The binder in this run covered an exposed stretch of β-sheet, along with the neighboring helix and loops, on YlqC, a KH domain RNA binding protein from Cyanophyceae. It was a nanobody of 125 residues. The structures came from computation, and every change in binding was a prediction, with nothing measured.

Target sequence: MKSATPDYAGLIRFLVQPFLETPDALRVDCEVLANGSRIWIRMAFEGTDKGRVFGRGGRNVQAIRSAIEGVAASVGQTVSLDIYGSGQNRDNDEDRPPRTTRSSPRPDAPKRPTKN

Starting nanobody: QVQLQESGGGLVQAGGSLRLSCAASGHTFEDYAMGWFRQAPGKEREFVGAINIFGDRTSYADSVKDRFTISRDNAKNTVYLEMNNLKPEDTAVYYCAARRTSTYYYDDEEEYDYWGQGTQVTVSS

Backbone model:
């Protein structure tokens, strides 16, 4: 199961947890893509911690990204970090998404599409 | 730590449907990606499908794609496998499994740290 892949989830928890008033709400998911060369990391935390995690001008989250990118580079991987629910999502990746990619899980009825 | 218990297996006719449940006990269910595997007698255990910790990404083995659906309910600490248009070759013991960390392939069973005891699904023609 393991290649020389770093414990990205553990690293993210180590870097992010000091900013959290609600550390138990931190969720981290890592997905391996492209035969192991790309790592997609998504994290979520309590919304009231968002300002502390991002820091002024996003400075804290940028530092976190840089740290994990450096670790990934040391083992020949690339990494992207997304914050789940922040408005920046990954379903806009330009590689051919699977045909079954759901664009929105919203069950809400179609709004005012004039046809239906 | 998480402990897993499957349920919902049974005998069903070909073309029918069945829904399996996997109840998890223990803390931090929300930190686990969940997978379903199956093993027919005399065969290797094979990947069926998986769902990420957020419930918004799933992957499936080609043999079950478009017939099986995985979902999860973190409030109930439960993952589901909805199986439709069942075929005799789907007959197997079905296992749910959980993995917490490490960024590897969803279909690699060695990445899953916790396993249920399995539930039998038998599809008759």
């Amino acid at each position: 199961m393991k290649s020389a892949t770093p414990d990205y989830a553990g690293l993210i928890r180590f870097l992010v947890q000091p900013f959290l008033e609600t550390p138990d709400a931190l969720r981290v998911d890592c997905e391996v893509l492209a035969n192991g060369s790309r790592i997609w990391i998504r994290m979520a935390f309590e919304g009231t911690d968002k300002g502390r995690v991002f820091g002024r001008g996003g400075r804290n989250v940028q530092a976190i990204r840089s740290a994990i990118e450096g670790v990934a580079a040391s083992v020949g991987q690339t990494v992207s970090l997304d914050i789940y629910g922040s408005g920046q999502n990954r379903d806009n990746d330009e590689d051919r998404p699977p045909r079954t990619t759901r664009s929105s899980p919203r069950p809400d009825a179609p709004k005012r599409p004039t046809k239906n | 730590q998480v402990q897993l218990q499957e349920s919902g297996g049974g005998l069903v006719q070909a073309g029918g449907s069945l829904r399996l449940s996997c109840a998890a006990s223990g803390h931090t269910f929300e930190d686990y990606a969940m997978g379903w595997f199956r093993q027919a007698p005399g065969k290797e255990r094979e990947f069926v499908g998986a769902i990420n910790i957020f419930g918004d990404r799933t992957s499936y083995a080609d043999s079950v794609k478009d017939r099986f659906t995985i979902s999860r309910d973190n409030a109930k600490n439960t993952v589901y496998l909805e199986m439709n248009n069942l075929k005799p070759e789907d007959t197997a013991v079905y296992y749910c499994a959980a993995r917490r960390t490490s960024t590897y392939y969803y279909d690699d069973e060695e990445e899953y740290d916790y396993w249920g005891q399995g539930t039998q699904v038998t599809v008759s023609s």

Residues are numbered sequentially along each chain, without an antibody numbering scheme. A script chose the swaps, all in the binder, and each variant was compared with the parent sequence, meaning the best design up to that point.

## Variant 1: positions 54 and 56

The swaps p.Phe54Tyr + p.Asp56Leu both fell in CDR2. Phe54 had nestled among the target's Arg27, Asp29, Arg42, Met43, Ala44 and Tyr84, while Asp56 formed a salt bridge with Arg42. The predicted effect was strongly negative, and the complex could not be modelled reliably. The added hydroxyl may have crowded the site, or the lost charge pair may have mattered.

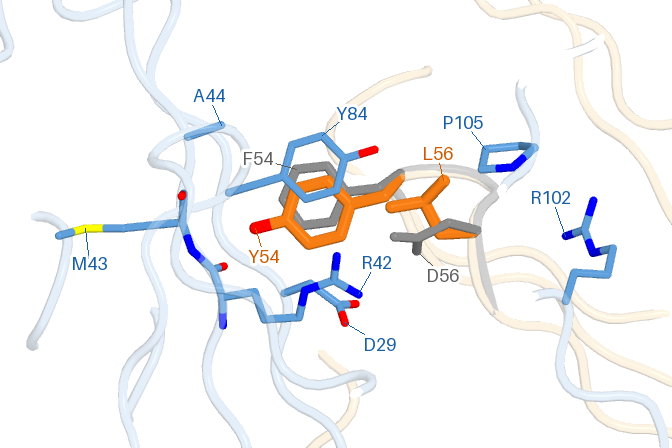
p.Phe54Tyr + p.Asp56Leu overlaid on the parent's pose near target Asp29, Arg42 and Tyr84, with old side chains gray, new ones orange and target residues blue. Dashes in these pictures mark polar contacts in a single prediction; a bond that most other predictions lack is treated as absent in the text.

## Variant 2: positions 54 and 110

In p.Phe54Asp + p.Glu110Asp, the same ring was replaced, along with a CDR3 glutamate that had no lasting target contact. This was predicted to be very damaging, and no dependable pose emerged. The likelier cause was trading a broad nonpolar ring for a short acid beside the target's own Asp29.

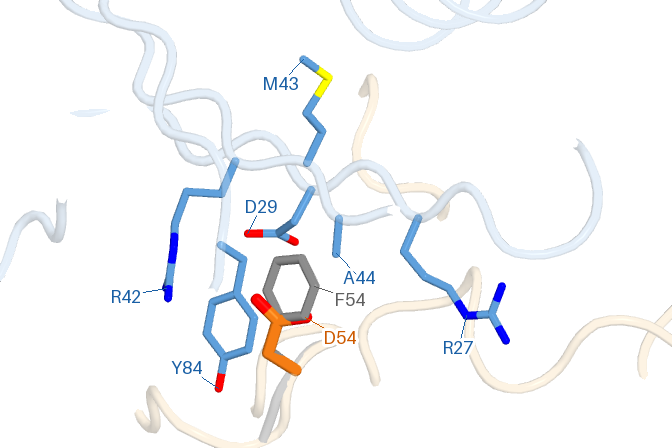
p.Phe54Asp overlaid on the parent's pose, with target Arg27, Asp29, Arg42 and Tyr84.

## Variant 3: positions 30 and 53

Next came p.Glu30Ser + p.Ile53Val. Glu30 in CDR1 had been salt-bridged to the target's Arg27, and Ile53 in CDR2 had rested on Arg27, Val28 and Asp29. The calculation favored the pair, which became the parent sequence.

Ser30 still touched Arg27, and Val53 kept Arg27 and Asp29. The pose shifted, bringing binder residues 58 to 60 against Ala109 and Lys111 in the target's C-terminal tail. Smaller side chains may have let the nanobody settle differently, though neither swap was tested alone.

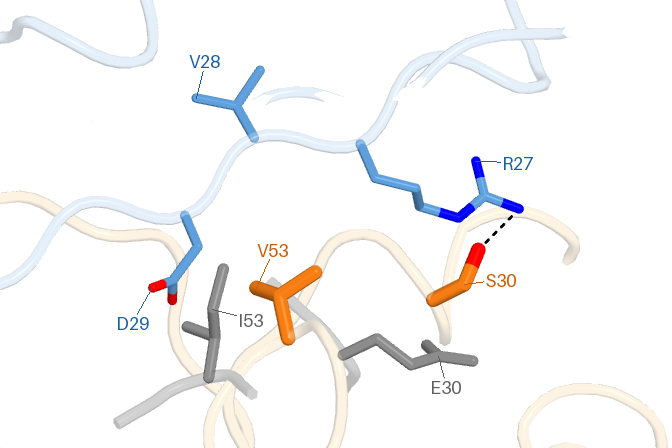
p.Ile53Val + p.Glu30Ser beside target Arg27, Val28 and Asp29.

## Variant 4: position 111

The single swap p.Glu111Asp shortened a CDR3 residue that had no regular partner on the target. It was predicted to be tolerated, with no real gain, so the parent sequence stayed. Asp111 formed a salt bridge with the target's Lys2, but the binder moved and gave up some tail contacts, which may have offset it.

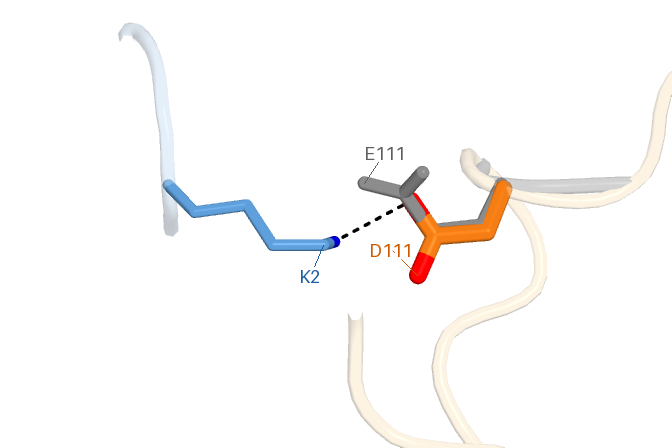
p.Glu111Asp near target Lys2, with the old binder overlaid on the new pose.

## Variant 5: positions 52 and 105

With p.Asn52Gly + p.Tyr105Gly, two side chains were removed. Asn52 in CDR2 had touched the target's Asp29, and Tyr105 in CDR3 had lain along its Lys111, Arg112 and Pro113. The predicted effect was neutral, and the swaps were not kept.

Neither glycine held a contact, and binder residues 58 to 60 lost their tail contacts. In apparent compensation, the binder's Asp31 hydrogen-bonded to the target's Val28 backbone, and its Arg57 paired with Asp29.

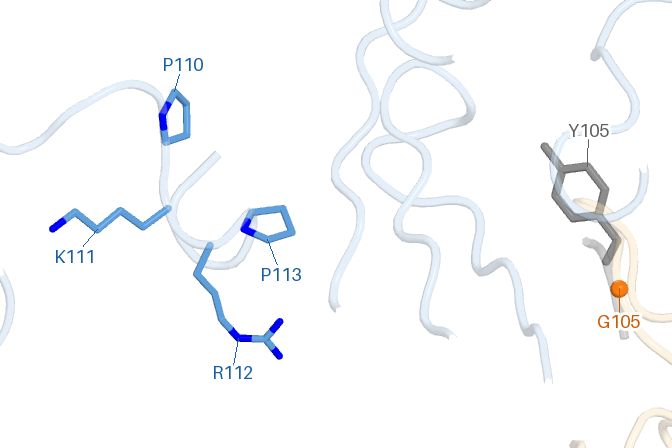
p.Tyr105Gly with target Pro110, Lys111, Arg112 and Pro113.

## Variant 6: positions 54 and 108

The pair p.Phe54Ile + p.Asp108Trp changed the ring lodged between the target's Arg27 and Arg42, plus a CDR3 aspartate salt-bridged to Arg112. It was expected to hurt badly, and the binder could not be placed with confidence. Branched isoleucine is hydrophobic but may not substitute for a flat ring, and the bulky tryptophan could share the blame.

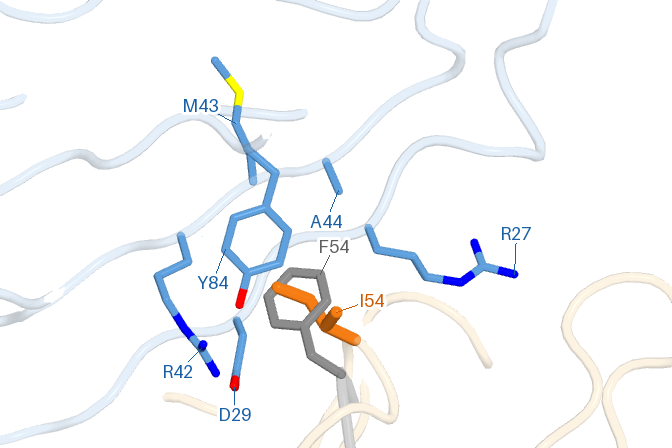
p.Phe54Ile with target Arg27, Asp29, Arg42 and Tyr84.

## Variant 7: positions 101 and 111

Both swaps in p.Thr101Leu + p.Glu111Ala were in CDR3, where Thr101 had touched the target's Cys30 and Glu111 had no consistent contact. The variant was disfavored by the calculation. Leu101 leaned on Val28 and Asp29, Ala111 found no partner, and polar links to the target's Lys111 and Arg112 disappeared. A larger side chain with no hydroxyl may have suited this strand poorly.

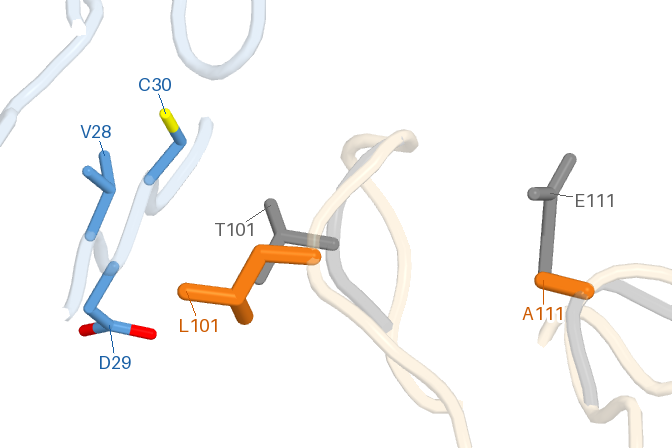
p.Thr101Leu + p.Glu111Ala with target Val28, Asp29 and Cys30, the old binder overlaid on the new pose.

## Variant 8: positions 104 and 105

In p.Tyr104Phe + p.Tyr105Gln, adjacent CDR3 tyrosines changed. The first had touched the target's Thr5, the second its tail from Lys111 to Pro113. The swaps were predicted to be tolerated without being advantageous, and were left behind.

Phe104 stayed on Thr5, while Gln105 reached Lys2. As in variant 5, tail contacts gave way and the binder's Asp31 bonded to the Val28 backbone, suggesting that this hold on the tail was replaceable.

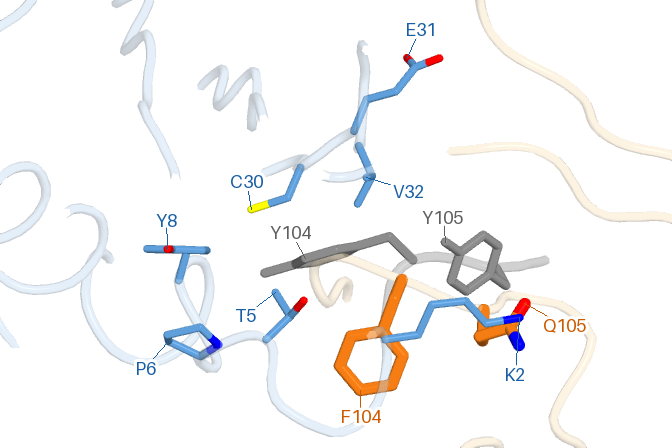
p.Tyr105Gln + p.Tyr104Phe near target Lys2, Thr5 and Tyr8.

## Variant 9: positions 31 and 52

The swaps p.Asp31Arg + p.Asn52Gly reversed a CDR1 charge that had grazed the target's Arg13, Leu26 and Arg27, and removed the side chain touching Asp29. The predicted effect was negative, so the parent sequence stood.

Arg31 made a salt bridge with the target's Asp24, Gly52 had no steady contact, and the shifted binder lost tail contacts. Since Gly52 had been tolerated in variant 5, suspicion fell on placing a positive charge near two target arginines.

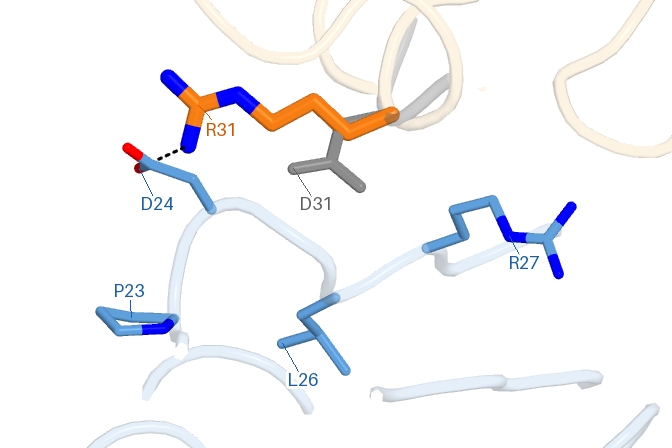
p.Asp31Arg near target Asp24, Leu26 and Arg27, with the old binder overlaid on the new pose.

## Variant 10: positions 107 and 109

Two CDR3 acids were replaced in p.Asp107Asn + p.Glu109Pro. Asp107 had touched the target's Lys111 and Arg112 and hydrogen-bonded to the latter's backbone, whereas Glu109 had no fixed partner. This was predicted to be advantageous, and both swaps were carried forward.

Neither new residue held a target contact. The pose moved, shedding several tail contacts, as the binder's Val53 backbone bonded to Asp29 and its Tyr104 to the Pro6 backbone. The benefit was probably indirect, perhaps through a stiffer or less charged loop.

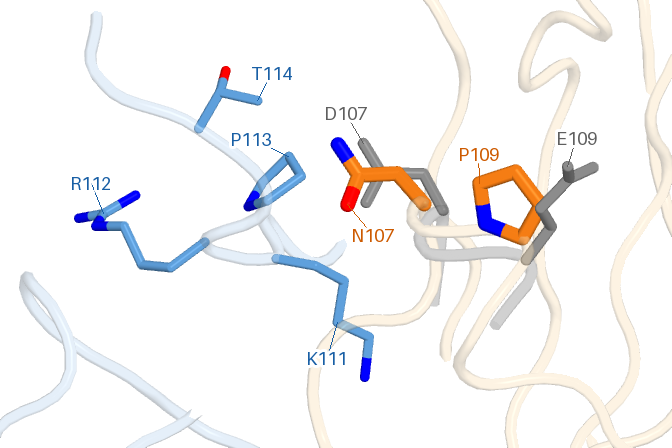
p.Asp107Asn + p.Glu109Pro with target Lys111, Arg112 and Pro113.

## Variant 11: positions 53 and 101

In p.Val53Trp + p.Thr101Glu, both old residues had sat against the target's Asp29, and Thr101 had also hydrogen-bonded to the Val28 backbone. The calculation heavily disfavored the variant and gave no trustworthy pose. Tryptophan may have been too large, or glutamate may have been repelled by Asp29.

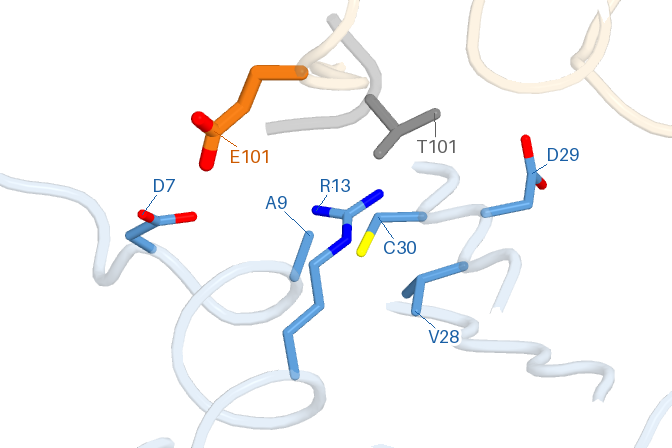
p.Thr101Glu overlaid on the parent's pose, with target Arg13, Val28, Asp29 and Cys30.

## Variant 12: positions 105 and 111

The combination p.Tyr105Gly + p.Glu111Asp revisited two earlier swaps. Tyr105 by now rested on the target's Arg112, and Glu111 still had no stable contact. The pair was expected to help, and it became the parent sequence.

Gly105 had no partner, while Asp111 again formed a salt bridge with the target's Lys2. In the shifted pose, the binder's Asn52 hydrogen-bonded to Asp29, and the bonds gained in variant 10 went away. Each swap had appeared in a neutral variant before, so the gain probably depended on their pairing or on the altered CDR3.

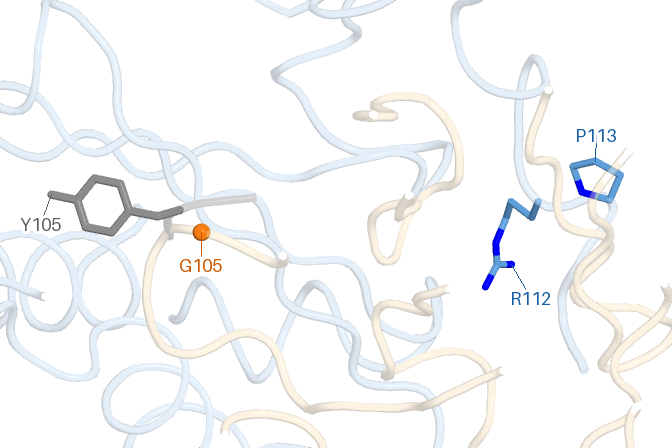
p.Tyr105Gly with target Arg112 and Pro113.

## Variant 13: positions 30 and 106

With p.Ser30Gly + p.Tyr106Ser, the changes fell on the serine against the target's Arg27 and a CDR3 tyrosine that only brushed Asp29 and Cys30. The predicted effect was sharply negative.

Gly30 just skimmed Arg27, Ser106 had no steady contact, and the binder's Thr101 left Asp29 as Thr103 met Val32. These modest changes did not explain so large a drop. Either old residue may have supported the shape of its loop.

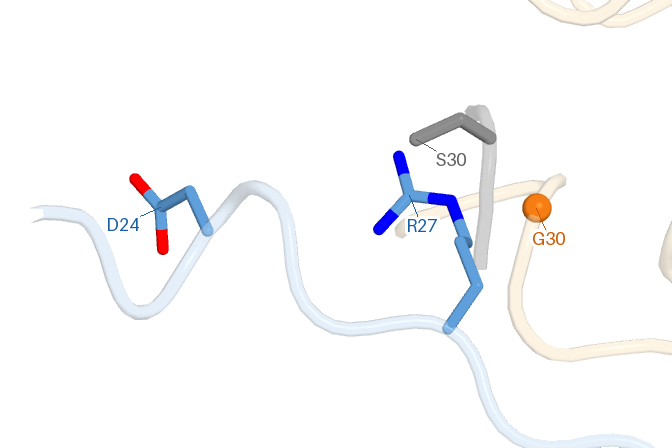
p.Ser30Gly near target Asp24 and Arg27.

## Variant 14: position 54

On its own, p.Phe54Asn put a small amide in place of the ring that contacted the target's Arg27, Asp29, Arg42 to Ala44 and Tyr84. It was predicted to be severely damaging, and no credible pose remained. Here the loss could be assigned to position 54. A flat nonpolar ring probably fitted between the arginine side chains in a way that tyrosine, aspartate, isoleucine and asparagine could not.

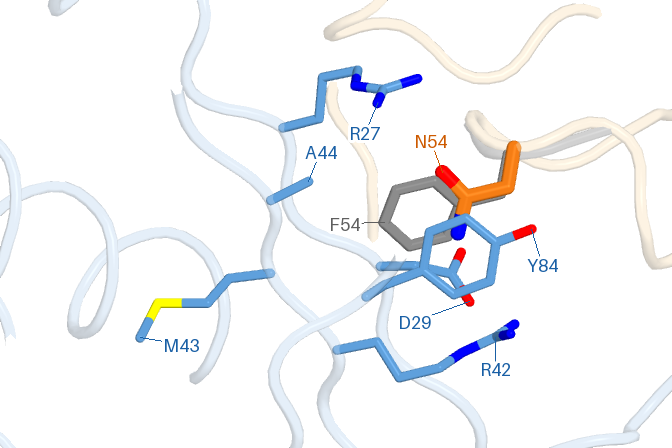
p.Phe54Asn overlaid on the parent's pose, with target Arg27, Asp29, Arg42 and Tyr84.

## Variant 15: position 101

The swap p.Thr101Ser removed one methyl group. Thr101 had touched the target's Ala9 and Val28 to Cys30, with hydrogen bonds involving Arg13 and the Val28 backbone. The calculation favored the change, and it was kept.

Ser101 lay against Asp29 and bonded to the Cys30 backbone. The binder's Thr103 gained Val32, while Asn52 lost its hydrogen bond to Asp29. A small hydroxyl-bearing residue apparently fitted this strand best, consistent with the poorer leucine and glutamate variants.

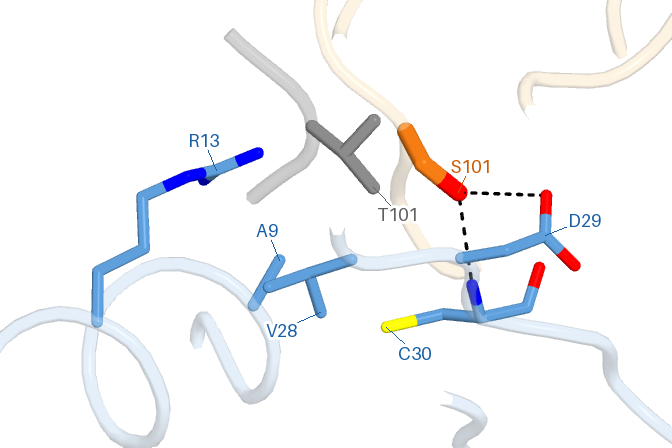
p.Thr101Ser with target Ala9, Arg13, Val28, Asp29 and Cys30.

## What the target wants

Variant 15 was the best design overall, strongly favored over the start by the calculation and with a confidently modelled interface. It carried p.Glu30Ser + p.Ile53Val + p.Thr101Ser + p.Tyr105Gly + p.Asp107Asn + p.Glu109Pro + p.Glu111Asp.

Final nanobody: QVQLQESGGGLVQAGGSLRLSCAASGHTFSDYAMGWFRQAPGKEREFVGAINVFGDRTSYADSVKDRFTISRDNAKNTVYLEMNNLKPEDTAVYYCAARRSSTYGYNDPEDYDYWGQGTQVTVSS

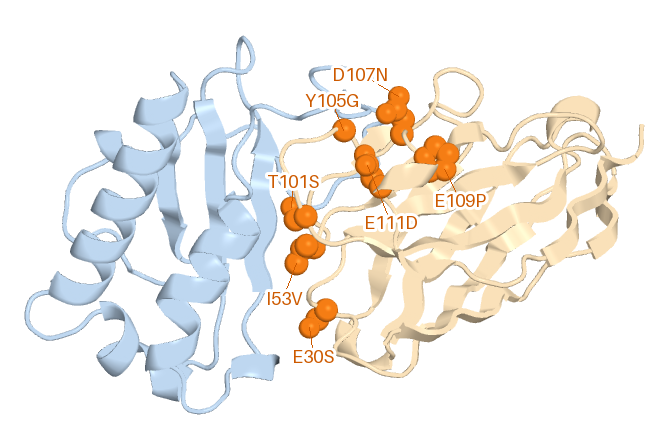
The whole final complex, with the target pale blue, the binder pale orange and side chains that differ from the start as orange spheres.

Above all, the predictions favored phenylalanine at binder position 54, between the target's Arg27 and Arg42. Along the strand from Arg27 to Cys30 they favored small side chains: serine at 101 and, tested as a pair, serine at 30 and valine at 53. The best model also matched charges, pairing the binder's Asp31, Asp56 and Arg57 with the target's Arg13, Arg42 and Glu31, respectively. The binder's Thr103 covered a largely nonpolar patch of Thr5, Tyr8, Val32 and Ile39.

The calculations argued against replacing Phe54 and, less certainly because the swaps came in pairs, against bulk at 53 or 101, arginine at 31, and shrinking 30 and 106 together. Contacts with the target's tail came and went, and the predictions gave little reason to build a binder around them.